An arginine on a loop between two helices is the most distinctive residue of this site, which otherwise consists largely of small or nonpolar side chains. The target is a DUF4235 domain-containing protein from Proteus, possibly one domain of it, and the binder is a nanobody. Structures and effects on binding are all computed, not measured, and may be mistaken.

Target: MSLCRWVAQASGALVVLASAYCAQKAVDEALQQRPELSDDSRQTARLGAAFTCAVIVGSVVDKSIQALFKP

Starting binder: QVQLVESGGGLAKPGGSLRLSCVATGTFFIALLMGWYRQAPGKDRELVAEIAINGGTNYADSVKGRFTISRDDAKNAVYLQMSDLKSEDTAVYYCNILTFSVYGGPPPVNYYWGQGTRVTVSS

Modelled complex:
């Protein structure tokens, strides 16, 4: 594995993690006015958003790296 | 944007049953949390039931054992099966969804309310 490809893969992983974190923050902001929701419901929504975001962003990153490093 | 259309409300007798439906349309989204709220005249709106993306449910104590929430992700719909209806169940029922979508613009997480459907339980 070339150094450039390794750096691209590591950078992509960081983008995915940062995006998932931002998705969780967005859930918390959307739910600030809903005090009736249980902690379990809030955590499930956070994890659902993080997972969905990671799948979408991870797929885009993977395809982008493949495109950059194909002859 | 997302639009919610509620249906299935109406008049019921005590002990009867109704099934509420709420269908979401609009730009593509993932429903993180769906639920039903109700508001009786002169009272605050209260949570009746909610169902999370993982299928986990939560019910108000006053409706446990009588109401069942379910969701159909293929149709972006949430349902409330109401059984053993009582006069205190009389209210306007609202559906609510918390959405995740990259296509809706910032912010990517939003919640939406339906217009309400009236349920009346009287002898």
């Amino acid at each position: 594995m070339s150094l450039c490809r390794w750096v691209a893969q590591a950078s992509g992983a960081l983008v995915v993690l940062a995006s998932a974190y931002c998705a969780q923050k967005a859930v918390d902001e959307a739910l600030q006015q809903r005090p009736e929701l249980s902690d379990d419901s809030r955590q499930t929504a956070r994890l659902g958003a993080a997972f969905t975001c990671a799948v979408i962003v991870g797929s885009v990153v993977d395809k982008s790296i493949q495109a950059l490093f194909k002859p | 944007q997302v639009q919610l259309v509620e249906s299935g409300g109406g008049l019921a007798k005590p002990g009867g049953s109704l099934r509420l439906s709420c269908v979401a349309t609009g730009t593509f989204f993932i429903a993180l949390l769906m639920g039903w709220y109700r508001q009786a005249p002169g009272k605050d709106r209260e949570l009746v039931a909610e169902i999370a993306i993982n299928g986990g449910t939560n019910y108000a104590d006053s409706v446990k054992g009588r109401f069942t929430i379910s969701r159909d992700d293929a149709k972006n719909a949430v349902y409330l099966q109401m059984s053993d209806l009582k006069s205190e169940d009389t209210a306007v029922y609202y559906c609510n969804i918390l959405t995740f979508s990259v296509y809706g613009g910032p912010p990517p997480v939003n919640y939406y309310w339906g217009q309400g459907t009236r349920v009346t339980v009287s002898s």

Numbering runs sequentially along each chain, without an antibody scheme. Residues are the binder's unless marked as the target's. The starting design is the current lead until a candidate improves on it.

The first candidate is F100E, in CDR3, where the phenylalanine rests against target A49, T52 and C53. With F100E, the binder's predicted hold on the target loosens, and no reliable binding arrangement emerges. A carboxylate probably pays to shed water on this mostly nonpolar patch and finds no opposite charge there.

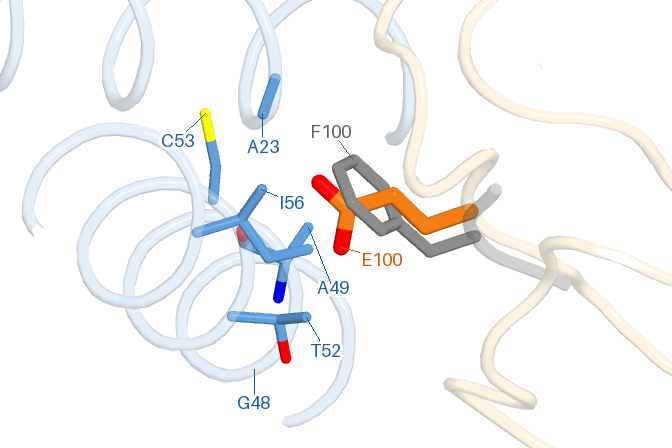
F100E near target A49, T52 and C53, with the old side chain gray, the new one orange and target residues blue. Throughout, dashed lines are the polar contacts of just the one model drawn; some don't hold up in repeat predictions, and the text doesn't count them.

The next candidate combines I30V and L32I in CDR1 with N54S in CDR2. I30 grazes target T52, L32 lies on target A45, G48 and A49, and N54 meets target T44. The variant's modelled grip is far looser than before, and its placement is uncertain. Isoleucine branches close to the backbone and may fit the flat helix face poorly, but the three edits cannot be separated here.

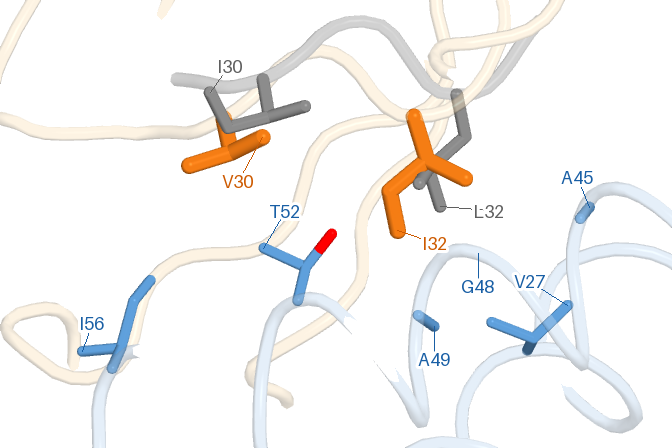
L32I and I30V, with target V27, A45, G48, A49 and T52.

Y111W changes a CDR3 tyrosine that contacts target A30. It is predicted to enhance affinity and becomes the current lead. The tryptophan hydrogen-bonds to the backbone of target A30 and packs against target A30, R34 and L37. Elsewhere, E50 and N58 gain contacts with target S38, while L98, F100 and P108 each lose one. The larger ring plausibly helps by spanning helix and loop while its NH anchors it.

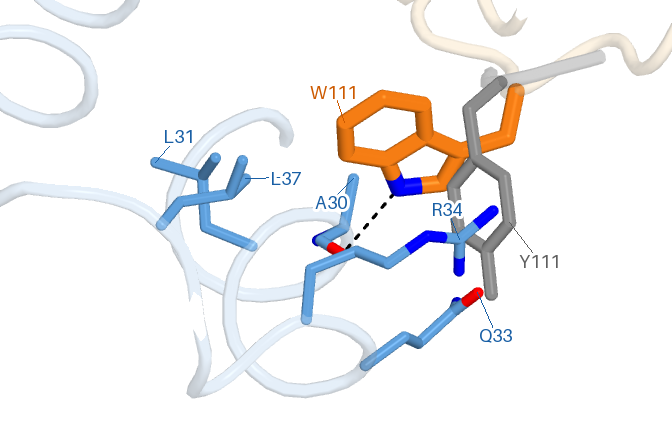
Y111W beside target A30, R34 and L37.

L33F, E50Y and F100W come together. L33, in CDR1, touches target L37 and S41; E50, in CDR2, hydrogen-bonds to target S38 and S41; F100 now sits on target A23, T52 and C53. Against the current lead, the variant is expected to bind more weakly. F33 adds target L31 and A45, Y50 keeps the hydrogen bonds and adds target L37, and W100 hydrogen-bonds to target T52. However, L32 loses target A45 and N58 loses target S38. Three enlarged side chains may be too much at once.

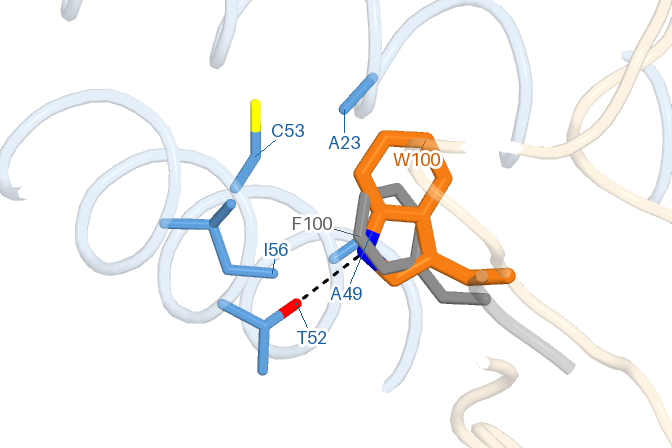
F100W near target A23, A49, T52 and C53.

I30V alone shortens the side chain that skims target T52. If this edit is made, binding is likely to be comparable, and the current lead stays. Valine settles against target T52, so the lost carbon seems dispensable. That points to L32I, N54S or their combination as the trouble in the earlier triple edit.

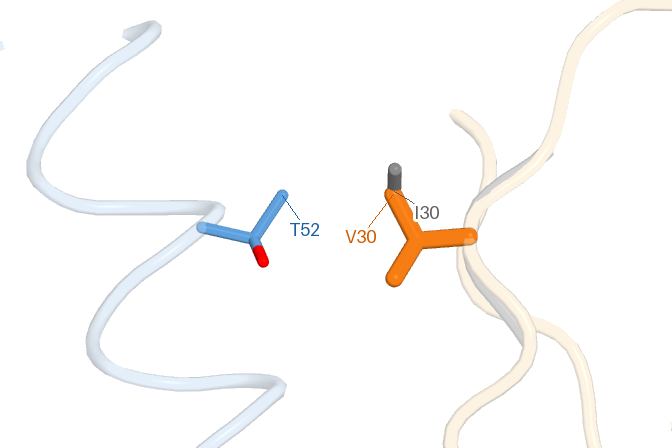
I30V next to target T52.

Another candidate joins L32T, L33F and N54G. L32 covers target A45, G48 and A49, L33 meets target L37 and S41, and N54 leans on target T44. With these edits, the computed hold loosens sharply, leaving no dependable model of the complex. Threonine offers less nonpolar surface and glycine has no side chain, so lost packing is a plausible cause, though no single edit can be blamed.

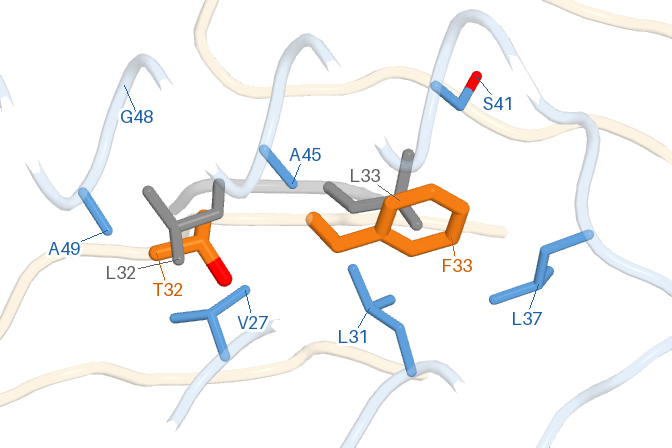
L32T and L33F, with target L31, L37, S41, A45, G48 and A49.

E50Y by itself replaces the glutamate that hydrogen-bonds to target S38 and S41. The variant's predicted grip is tighter than before, making it the current lead. The tyrosine lies against target L37, and both framework Y37 and CDR3 N96 gain hydrogen bonds to target R34. L33 trades target L37 for A45, and N58 loses its packing on target S38. A neutral ring may suit this leucine better than a charge close to target E36. The earlier loss involving E50Y therefore probably arose from its companion edits or from the combination.

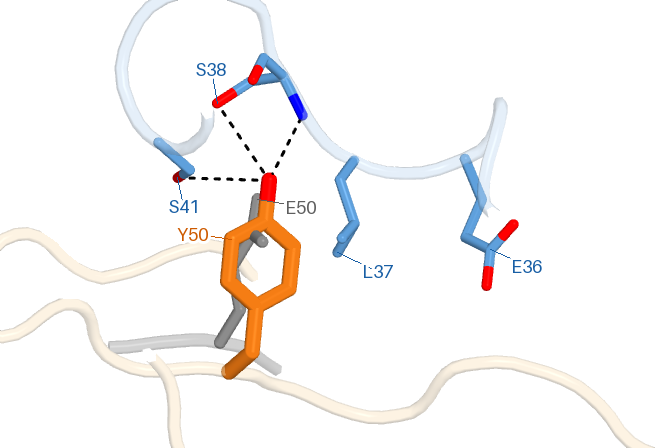
E50Y beside target E36, L37, S38 and S41.

N54Q lengthens the amide side chain resting on target T44. In the modelled complex it reduces affinity. Glutamine still reaches target T44, but L33 loses target S41 and Y37 loses its hydrogen bond to target R34. The extra carbon may nudge the binder out of position.

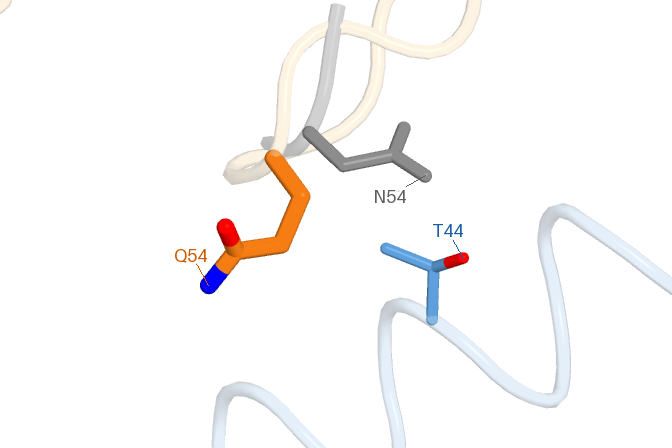
N54Q next to target T44.

L32E puts an acid in place of the leucine over target A45, G48 and A49. Compared with the current lead, the variant is predicted to bind far more weakly. Glutamate keeps all three contacts and even hydrogen-bonds to the backbone of target A49, while Y37 loses its bond to target R34. One hydrogen bond probably cannot repay burying a charge against alanine and glycine.

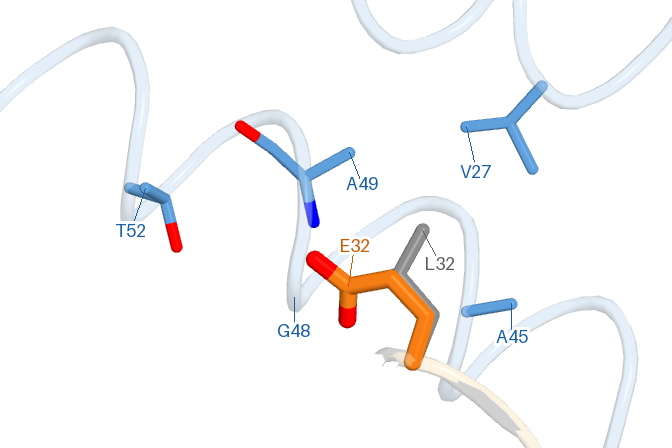
L32E over target A45, G48 and A49.

V109I enlarges a CDR3 residue touching target A26 and V27. With this edit, binding is likely to be poorer. Isoleucine touches the same two residues, so the contacts do not explain the loss; there may be little room against this helix.

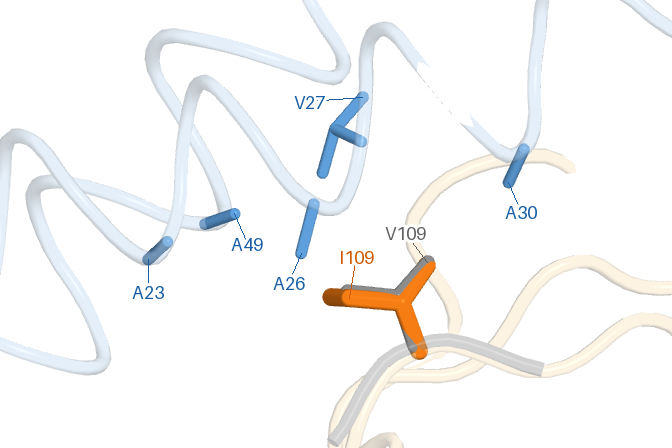
V109I facing target A23, A26, V27 and A30.

Y50A, N58G and N96G are tried as a set. Y50 packs against target L37, N58 in CDR2 brushes target S38 and S41, and N96 hydrogen-bonds to target R34. The predicted hold becomes much looser, and the binder cannot be placed with confidence. Removing a ring and a hydrogen-bonding group together probably leaves the target's loop poorly held, though each edit's share is unknown.

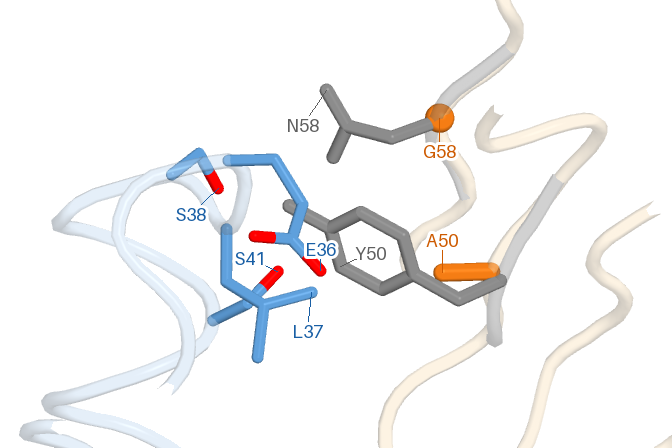
Y50A and N58G laid onto the earlier design's pose, near target E36, L37, S38 and S41.

Y103V alters a CDR3 residue with no lasting target contact. The computed grip is about as tight as before, and the edit is not kept. Valine makes no lasting contact either, suggesting that this position lies outside the working interface.

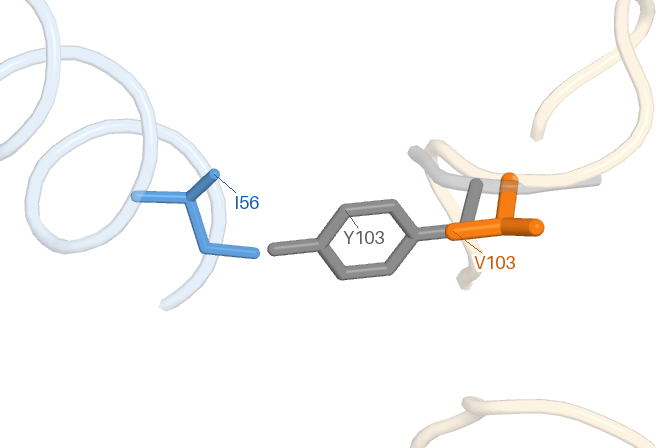
Y103V, with target I56.

L32K brings a positive charge to the leucine's spot on target A45, G48 and A49. It is predicted to reduce affinity greatly, and no trustworthy arrangement is found. Since both charges fare badly, this patch appears to need nonpolar cover.

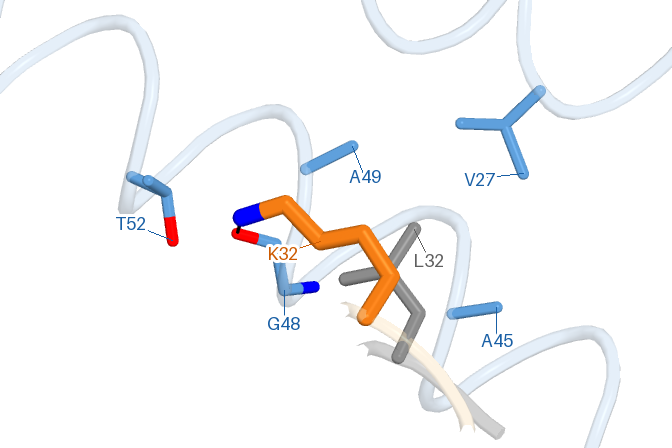
L32K over target A45, G48 and A49.

N58L replaces the asparagine in slight contact with target S38 and S41. Set against the current lead, the variant is expected to bind more weakly. Leucine only grazes target E36 and S38, so it probably adds a greasy group to a polar edge without burying it.

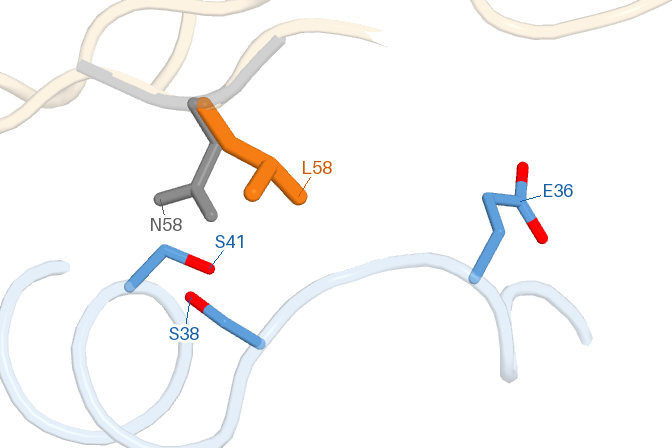
N58L near target E36, S38 and S41.

F100Y adds a hydroxyl to the ring lying on target A23, A49, T52 and C53. If it is made, binding is likely to be comparable, so the current lead stands. Tyrosine keeps all four contacts, suggesting that the ring does the work and the hydroxyl is merely tolerated.

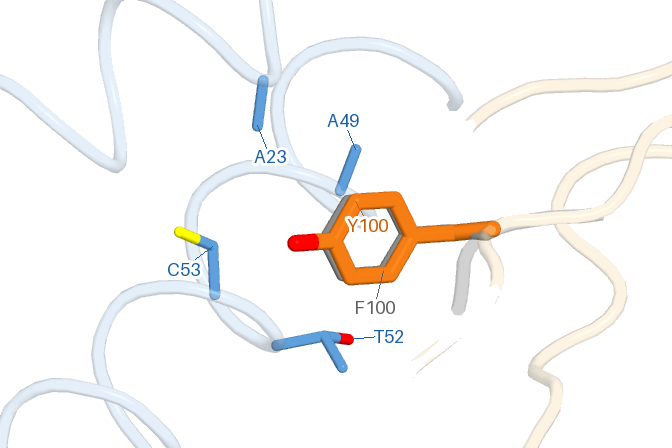
F100Y against target A23, A49, T52 and C53.

I30P places a proline where isoleucine lightly touches target T52. With I30P, the modelled hold loosens. Proline has no steady target contact, and neighbouring F29 now meets target T52 and I56. As valine is tolerated here, proline's constrained backbone may be reshaping CDR1 unfavorably.

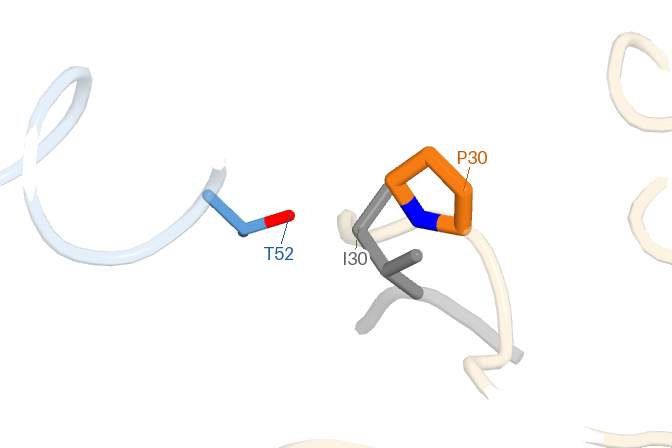
I30P near target T52.

A52N and I53V in CDR2 come with V109A. A52 packs against target T44, I53 just reaches it, and V109 contacts target A26 and V27. The variant's predicted grip is tighter than before, and it becomes the current lead. N52 keeps target T44 and both packs against and hydrogen-bonds to target S41, while V53 and A109 retain their predecessors' contacts. L32 gains target V27 and V102 in CDR3 gains target C53; L33 loses target S41 and A45, and Y37 its bond to target R34. The new hydrogen bond or a closer approach allowed by alanine could be responsible, but neither is tested alone.

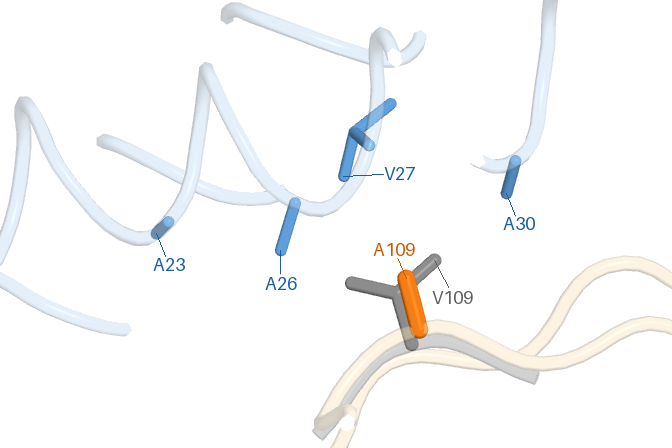
V109A facing target A23, A26, V27 and A30.

The best design overall carries Y111W, E50Y, A52N, I53V and V109A. It is predicted to bind far better than the start, with a confidently modelled interface in which Y50 also hydrogen-bonds to target S38 and S41.

Final binder: QVQLVESGGGLAKPGGSLRLSCVATGTFFIALLMGWYRQAPGKDRELVAYINVNGGTNYADSVKGRFTISRDDAKNAVYLQMSDLKSEDTAVYYCNILTFSVYGGPPPANWYWGQGTRVTVSS

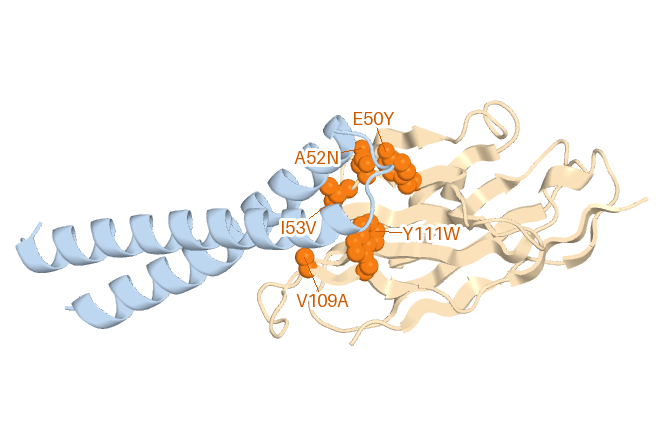
The final complex, with the target pale blue, the binder pale orange and side chains that differ from the start as orange spheres.

On the target's helices, the predictions favor uncharged cover: leucine at binder position 32 over target A45, G48 and A49, and phenylalanine or tyrosine at 100 over target A23, A49, T52 and C53. Position 109, facing target A26 and V27, seems best kept small.

Around the target's loop, they favor aromatic side chains that can also hydrogen-bond, with tryptophan at 111 against target A30, R34 and L37, and tyrosine at 50 against target L37, S38 and S41. Asparagines complete the modelled interface, at 96 for target R34, at 52 for target S41 and at 54 for target T44, although only 54 is varied alone.

The predictions argue against either charge at 32, an acid at 100, glutamine at 54, isoleucine at 109, leucine at 58 and proline at 30. Extra contacts are not enough in themselves: the favored side chains match the size and polarity of the surface beneath them.